The target is the C-terminal domain-containing protein of the ubiquitin 3 binding protein But2 type, from the fungal family Teratosphaeriaceae. The sequence used here may be just one domain of it.

Target sequence: MHASTALVALGLAGLSAAAPYGEQPTGSWKGGNGAQIVSYLTKFDNVEAGLVGGLELYFNLNALDVGNGLAGVKPQSAPNVVAFDAIATATEGEPSILADFDGSTVDSFNLQSFYFGCVVANAETAASVPVDCSITITGYRNGEEVASQDADFTTGSLLTLVANMDKVTLSSDFSNVDKVTFAIDGALDSTLDAALFDNFAYDVTLKQGYSSFKA

The binder is a nanobody (VHH) of 126 residues, which starts as: QVQLVESGGGLVQAGGSLRLSCAVSGRTDGKYDAGWFRQAPGKEREFVATIVLILGLTLYADSVKGRFTISRDTAKNMVFLQMNSLKIEDTALYYCAVILKLSLTPTDDEDEFDYWGQGTQVTVSS

Modelled complex:
């Protein structure tokens, strides 16, 4: 007996109500092999840290509310972002996006784009400000690296106290991956830096026999 | 559900030190911001210190700056308050509290804290 709840997925019209955390698919179609492909734009609204497995992917990143305007980087979609720093990496493992987790219905995903920025802590003010940084994005399939891309974030001015995020568009090598990892490159004081991310756009390919609207 | 259990309170002479511990259990996966508050008899509960998970920024009440240090051991799911140079006016019931919705900036607003411990008594004698 299937315990699955069927969703109505009809072309470019987004599906309703089945996305956990308030996220909704932006589209759905059948691939050339008949497997369902579902598109998402994840804004992390109403997502608690550690509870992101229902977005079809698992995000090993920390959800933060930065909508009060006191972070050095504005969210691309207010109020929530996801983030990591060196301490979180040491205790929670690699910052990553996973298709292969317990209970997953996903075979693979195509990571298309996201927004990001970096901040540095100022202990004197108990606040953060934007800082230039570079990140390395690495894609995997079945444990093997299949994609790698660097991205830079620049604040535009030494006096910038709040910056907009920069958009990263991923190369086509980030197709049919089952894991993507993130790392901050060579920051001067990496223990005080954090990378913040928002608005991931991706397609997931569901495993054969699975559907976001399966009856 | 999240449960917090404080320990390490007791009687100490003025000028002495104590270290408070807070064991955090339940379904947090280590993902919380944490703080300490205190309540002296006949007084309102007041902020002592907060530490955030990401970037580890801290905020202290003016009355404890330079004497108290908040810290955490995320792997052991523990939060600490090191209290040095204790004064008679530090006598209070000390509470550990956590926020599940993470932020980059530590807060002194007790209304933002989701879960609270039962408290541990600190008594500073002359």
């Amino acid at each position: 007996m299937h315990a699955s709840t069927a969703l109505v997925a009809l072309g470019l019209a987004g599906l309703s109500a089945a996305a956990p955390y308030g996220e909704q698919p932006t589209g759905s179609w059948k691939g050339g092999n008949g497997a369902q492909i579902v598109s998402y734009l994840t804004k992390f609204d109403n997502v608690e840290a550690g509870l992101v497995g229902g977005l079809e992917l698992y995000f090993n990143l920390n959800a933060l509310d930065v909508g009060n305007g006191l972070a050095g980087v504005k969210p691309q979609s207010a109020p929530n972002v996801v983030a990591f720093d060196a301490i979180a990496t040491a205790t929670e493992g690699e910052p990553s996006i996973l298709a292969d987790f317990d209970g997953s219905t996903v075979d693979s995903f195509n990571l298309q784009s996201f927004y990001f920025g970096c901040v540095v802590a100022n202990a004197e003010t108990a606040a953060s400000v934007p800082v230039d940084c570079s990140i390395t994005i690495t894609g995997y399939r079945n444990g093997e690296e299949v994609a790698s891309q660097d991205a830079d974030f620049t604040t535009g001015s030494l006096l910038t106290l709040v910056a907009n995020m920069d958009k990263v568009t991923l190369s086509s090598d980030f197709s049919n991956v089952d894991k993507v990892t993130f790392a901050i490159d060579g920051a001067l004081d990496s223990t005080l830096d954090a990378a913040l991310f928002d608005n991931f756009a991706y397609d997931v390919t569901l495993k054969q026999g699975y559907s976001s609207f399966k009856a | 559900q999240v449960q917090l259990v404080e320990s390490g309170g007791g009687l100490v002479q003025a000028g002495g030190s104590l270290r408070l511990s807070c064991a955090v259990s339940g379904r947090t996966d280590g993902k919380y911001d944490a703080g300490w508050f205190r309540q002296a008899p006949g007084k309102e509960r007041e902020f002592v210190a907060t530490i955030v998970l990401i970037l580890g920024l801290t905020l202290y009440a003016d009355s404890v700056k330079g004497r108290f240090t908040i810290s955490r051991d995320t792997a052991k799911n523990m939060v600490f308050l090191q209290m040095n140079s204790l004064k008679i006016e530090d006598t209070a019931l000390y509470y550990c509290a956590v926020i599940l919705k993470l932020s980059l900036t530590p807060t002194d607003d007790e209304d933002e804290f989701d879960y609270w411990g039962q408290g541990t008594q600190v008594t500073v004698s002359s």

The site spans strands, loops and some helix. It offers nonpolar side chains, including target L64, V66, L70, A121, A126 and L196, alongside polar N62 and acidic D65, D85 and E92. The nanobody meets it mainly through its three binding loops, CDR1, CDR2 and CDR3.

None of these binders has been made or tested; all structures and binding effects are predictions. Each design adds a mutation to the parent, meaning the best binder so far.

## Design 1: I54->F

Q: Binder I54, in CDR2, rests against target N62, L64 and D85. Is the I54->F version predicted to bind better than the parent?

A: No, the two are predicted to be on par, and the parent stays. The ring keeps those contacts and adds target A83, F84 and A194. However, neighbouring binder L55 loses its backbone hydrogen bond to target D85 and its contacts with A121 and D193. The gains and losses probably cancel.

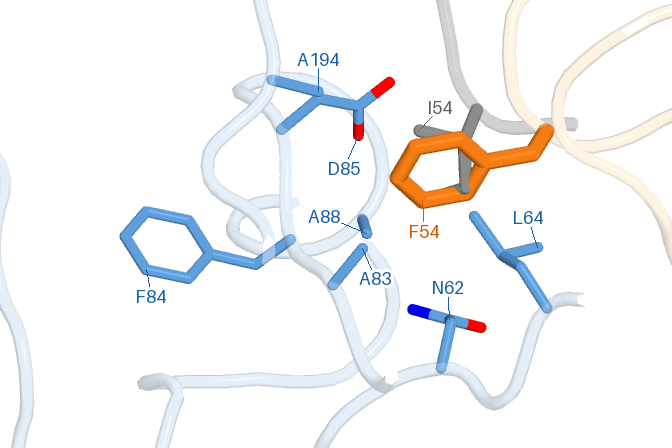
I54->F is shown with the old side chain in gray, the new one in orange and target residues, including N62, L64, F84 and D85, in blue. Dashes in these pictures mark polar contacts in a single prediction; the discussion ignores those that don't recur across predictions.

## Design 2: L104->F

Q: Binder L104, in CDR3, sits among target L64, V66, A71 and L196. Is L104->F likely to make the binder stickier?

A: No, likely much less sticky. The prediction yields no reliable bound structure, so there are no new contacts to inspect. Both side chains are hydrophobic, which suggests a problem of shape: a broad, rigid ring may not fit where leucine does.

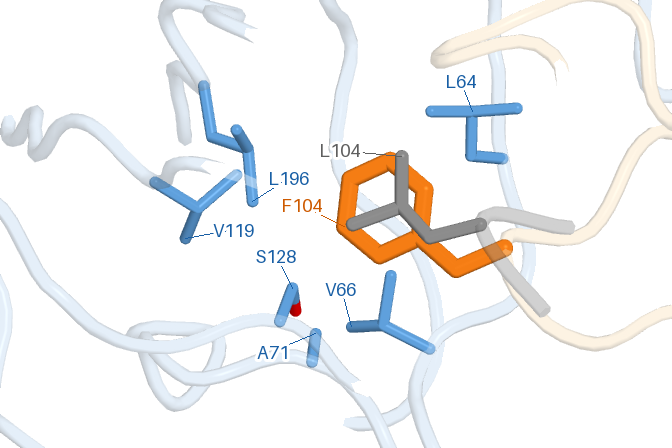
L104->F is shown with target L64, V66, A71 and L196.

## Design 3: I54->R

Q: Binder I54 touches target N62, L64 and the acidic D85 from CDR2. Is I54->R predicted to be favourable or unfavourable for binding?

A: Strongly unfavourable in the prediction, and the binder can no longer be placed with confidence. Although arginine could in principle pair with target D85, the cost of burying a long, charged side chain beside L64 probably outweighs any attraction.

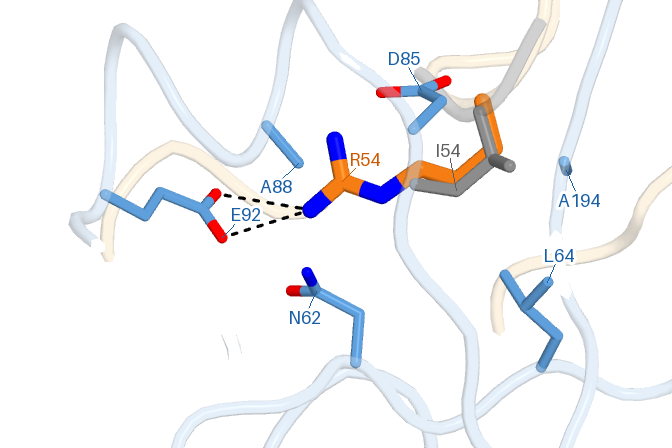
I54->R is shown with target N62, L64, D85 and E92.

## Design 4: L55->K

Q: Binder L55, in CDR2, lies against target A121, L192, D193 and A194, and its backbone hydrogen bonds to D85. Is the L55->K version expected to be a better binder than the parent?

A: No, it is expected to be far poorer, with no dependable model of the complex. Despite the nearby aspartates, leucine's surroundings are largely nonpolar. Lysine may have to shed water there without gaining a well-placed partner for its charge.

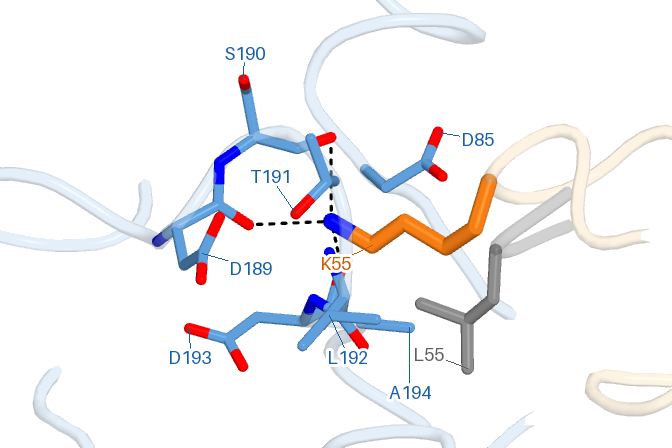
L55->K is shown with target D85, L192, D193 and A194.

## Design 5: L102->F

Q: Binder L102, in CDR3, contacts target N62 and L64 and shares a backbone-to-backbone hydrogen bond with D65. Is L102->F likely to make the binder stickier?

A: No, likely far less sticky, and how it would sit on the target is uncertain. Backbone hydrogen bonds need the two chains close together, and the larger ring may hold them apart.

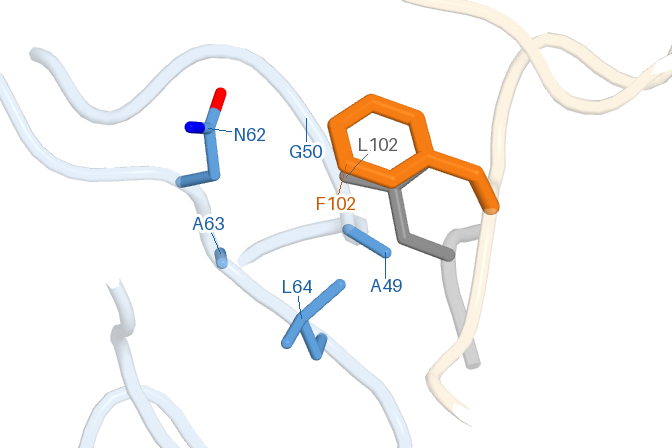
L102->F is shown with target N62, A63 and L64.

## Design 6: L53->N

Q: Binder L53, in CDR2, only grazes target N62, D85 and E92. Is L53->N computed to be favourable or unfavourable for binding?

A: It is computed to be unfavourable. Asparagine makes no lasting contact with the target. Elsewhere, binder framework residue T74 loses target T91, and binder L102 loses target N62. These wider changes suggest that leucine helps position other parts of the binder.

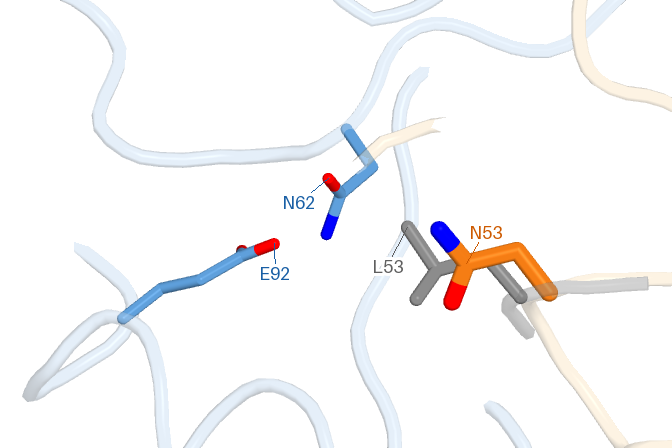
L53->N is shown with target N62 and E92.

## Design 7: K101->I

Q: Binder K101, in CDR3, lies against target D65 and forms a salt bridge with it. Is the K101->I version predicted to bind better than the parent?

A: No, they are on par in the prediction, so the parent keeps lysine. Isoleucine gives up the salt bridge and touches target A49 instead. The new contact may compensate, or the bridge may contribute little, as often happens when water competes for the charges.

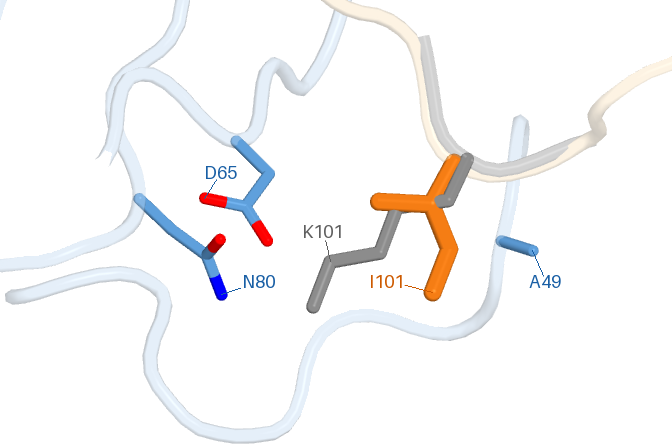
K101->I is shown with target A49, D65 and N80.

## Design 8: K31->W

Q: Binder K31, in CDR1, touches target G50 and E92. Is K31->W likely to make the binder stickier?

A: No, likely less sticky. Tryptophan keeps both contacts, adds target L51, L61 and N62, and hydrogen bonds to E92, so the contacts alone do not explain the result. One possibility is that losing the positive charge near target E92 costs more than the added packing returns.

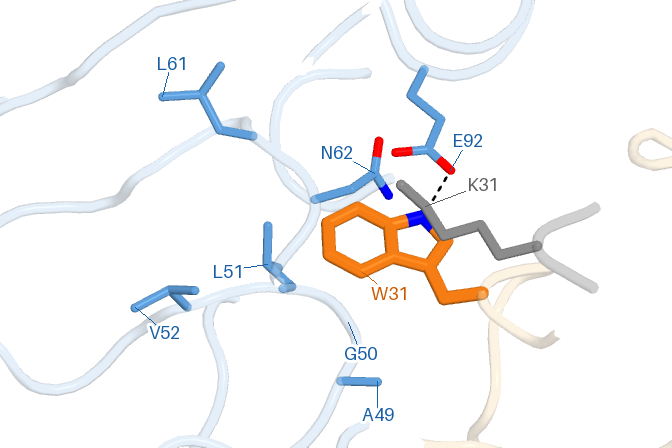
K31->W is shown with target G50, L51, L61, N62 and E92.

## Design 9: T105->F

Q: Binder T105, in CDR3, leans on target L70. Is T105->F predicted to be favourable or unfavourable for binding?

A: It is predicted to be very unfavourable, and no trustworthy bound arrangement emerges. A ring can pack well against leucine, but this position may lack room for something so much larger than threonine.

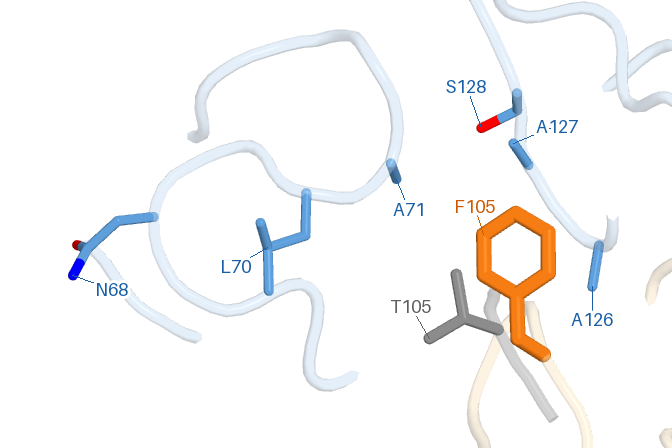
T105->F is shown with target N68, L70, A71 and A127.

## Design 10: L55->N

Q: Binder L55 meets target A121, L192, D193 and A194, with a hydrogen bond from its CDR2 backbone to target D85. Is the L55->N version expected to be a better binder than the parent?

A: No, it is expected to be much poorer, and its placement on the target is unresolved. Asparagine is uncharged and roughly leucine's size, but polar. Taken with L55->K, this points to a need for hydrophobic character here.

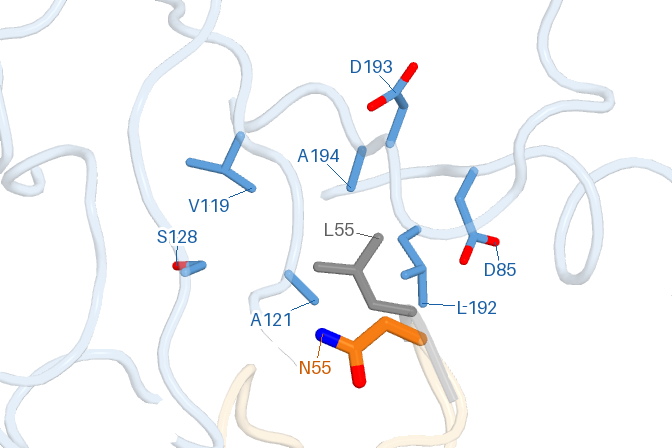
L55->N is shown with target D85, A121, L192 and A194.

## Design 11: L53->V

Q: In CDR2, binder L53 makes only glancing contact with target N62, D85 and E92. Is L53->V likely to make the binder stickier?

A: No, likely less sticky. Valine just brushes target D85, and binder I54 loses its contact with that residue. Since asparagine also fares worse, leucine's length and nonpolar shape may both help support the loop.

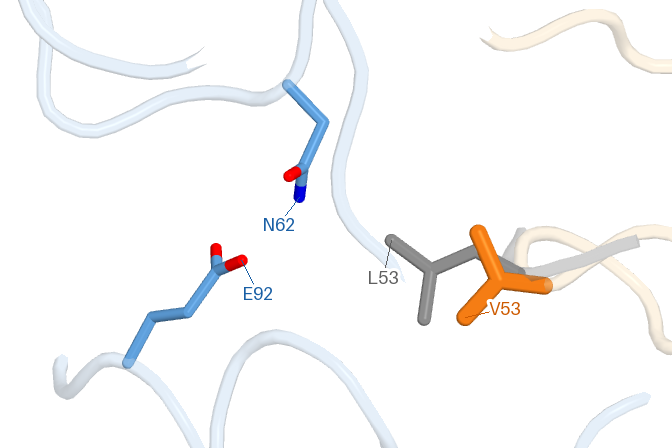
L53->V is shown with target N62 and E92.

## Design 12: T105->L

Q: Binder T105 contacts target L70 from CDR3. Is T105->L computed to be favourable or unfavourable for binding?

A: It is computed to be unfavourable. Leucine touches target A127 and no longer meets L70. A larger nonpolar side chain seems unable to settle where threonine does, which fits the greater penalty for phenylalanine. Losing the hydroxyl may also matter.

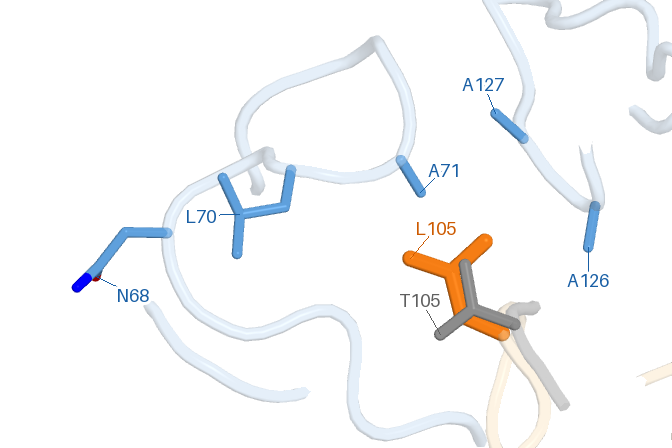
T105->L is shown with target N68, L70, A126 and A127.

## Design 13: K31->Y

Q: Binder K31, in CDR1, lies beside target G50 and E92. Is the K31->Y version predicted to bind better than the parent?

A: No, it is predicted to be far poorer, and the complex is too uncertain to read contacts from. Like tryptophan, tyrosine replaces a flexible, positive side chain with a neutral ring, which probably suits target E92 less well. Why tyrosine fares worse than tryptophan is unclear.

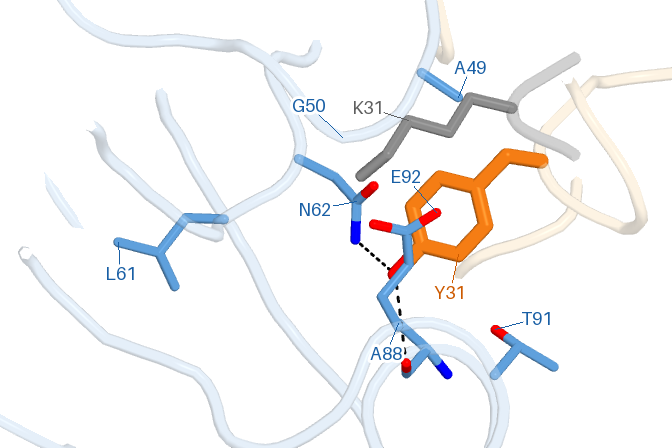
K31->Y is shown with target G50, N62, T91 and E92.

## Design 14: K31->R

Q: Binder K31 reaches from CDR1 to target G50 and E92. Is K31->R likely to make the binder stickier?

A: Yes, likely stickier, and this design becomes the parent. Arginine forms a salt bridge with target E92 and hydrogen bonds to N60 and N62. The target G50 contact goes, and binder L55 loses target L192. The gain probably comes from keeping the positive charge on a group that can bond to several partners at once.

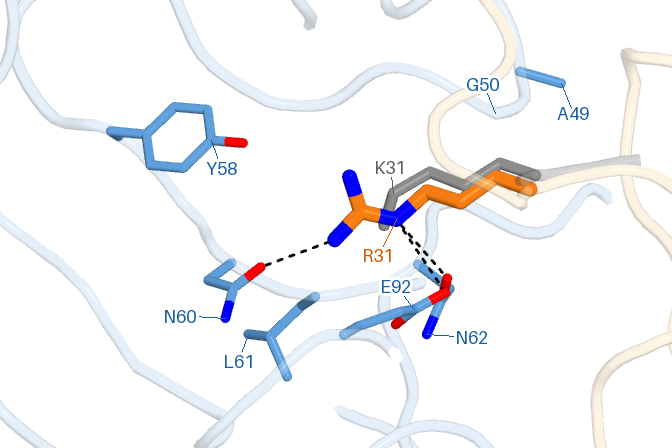
K31->R is shown with target N60, N62 and E92.

## Design 15: L55->V

Q: In the parent, which now carries R31, binder L55 of CDR2 touches target A121, D193 and A194, and its backbone hydrogen bonds to D85. Is L55->V predicted to be favourable or unfavourable for binding?

A: It is predicted to be unfavourable. Valine keeps the hydrogen bond and the target A121 contact but loses D193 and A194. Staying nonpolar seems less costly than switching to lysine or asparagine, but valine is probably too short to fill the space.

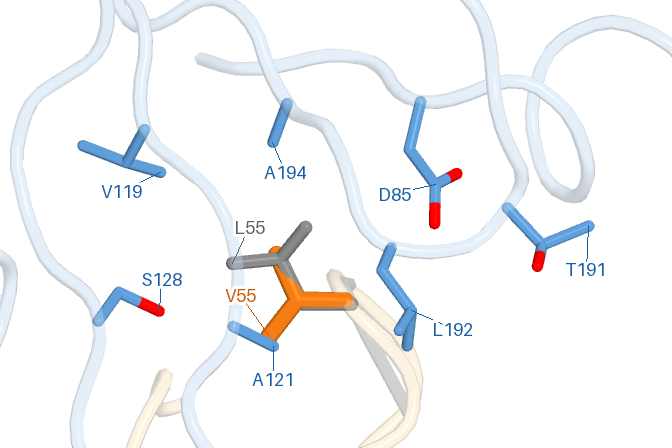
L55->V is shown with target D85, A121, L192 and A194.

## Design 16: L57->I

Q: Binder L57, in CDR2, rests on target A121, A126 and A127. Is the L57->I version expected to be a better binder than the parent?

A: Yes, it is expected to bind better, and the mutation is carried forward. Isoleucine keeps target A121 and A126 but leaves A127. Binder L59 now reaches target A126, while binder L55 regains target L192 and loses A121. Moving the side chain's branch point may let CDR2 settle more snugly, though this exchange of contacts gives no clear explanation.

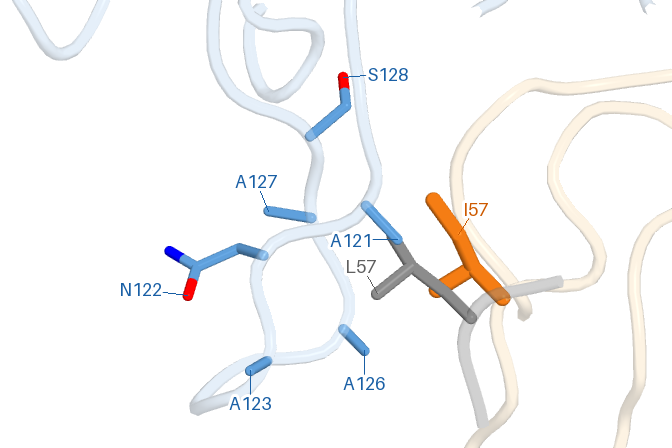
L57->I is shown with target A121, A126 and A127.

## The resulting binder

The best design overall combines K31->R and L57->I, and it is predicted to bind far better than the starting nanobody.

Final sequence: QVQLVESGGGLVQAGGSLRLSCAVSGRTDGRYDAGWFRQAPGKEREFVATIVLILGITLYADSVKGRFTISRDTAKNMVFLQMNSLKIEDTALYYCAVILKLSLTPTDDEDEFDYWGQGTQVTVSS

Its interface is modelled with confidence. In this complex, binder L55 also meets target V119 and V120, binder S103 hydrogen bonds to the backbone of target D65, and binder T105 hydrogen bonds to target N68.

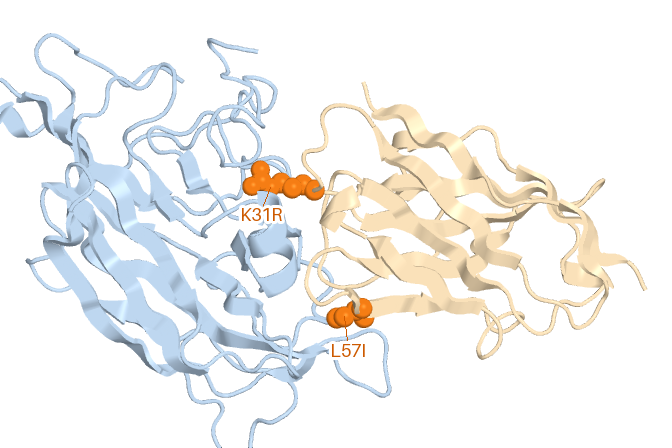
The whole final complex is shown with the target in pale blue, the binder in pale orange and the side chains from K31->R and L57->I as orange spheres.

## What this target wants

The predictions favour closely fitting nonpolar side chains in CDR2 and CDR3, with a polar anchor in CDR1. That anchor is best supplied by arginine at binder position 31, facing target N60, N62 and E92.

In the binder's CDR2, they favour a hydrophobic residue at 54, where isoleucine and phenylalanine are on par, along with leucine at 55 and isoleucine at 57. Leucine at 53 is worth keeping despite its slight contact. In CDR3, they favour keeping L102 and L104 over the patch around target L64, and the small T105 beside target L70. Binder position 101 accepts either lysine or isoleucine.

The predictions argue against aromatic rings at binder positions 31, 102, 104 and 105, positive charge at 54 or 55, polar or shorter side chains at 53 or 55, and added nonpolar bulk at 105. Extra contacts alone do not ensure better predicted binding; the side chain's shape and chemistry also need to suit its surroundings.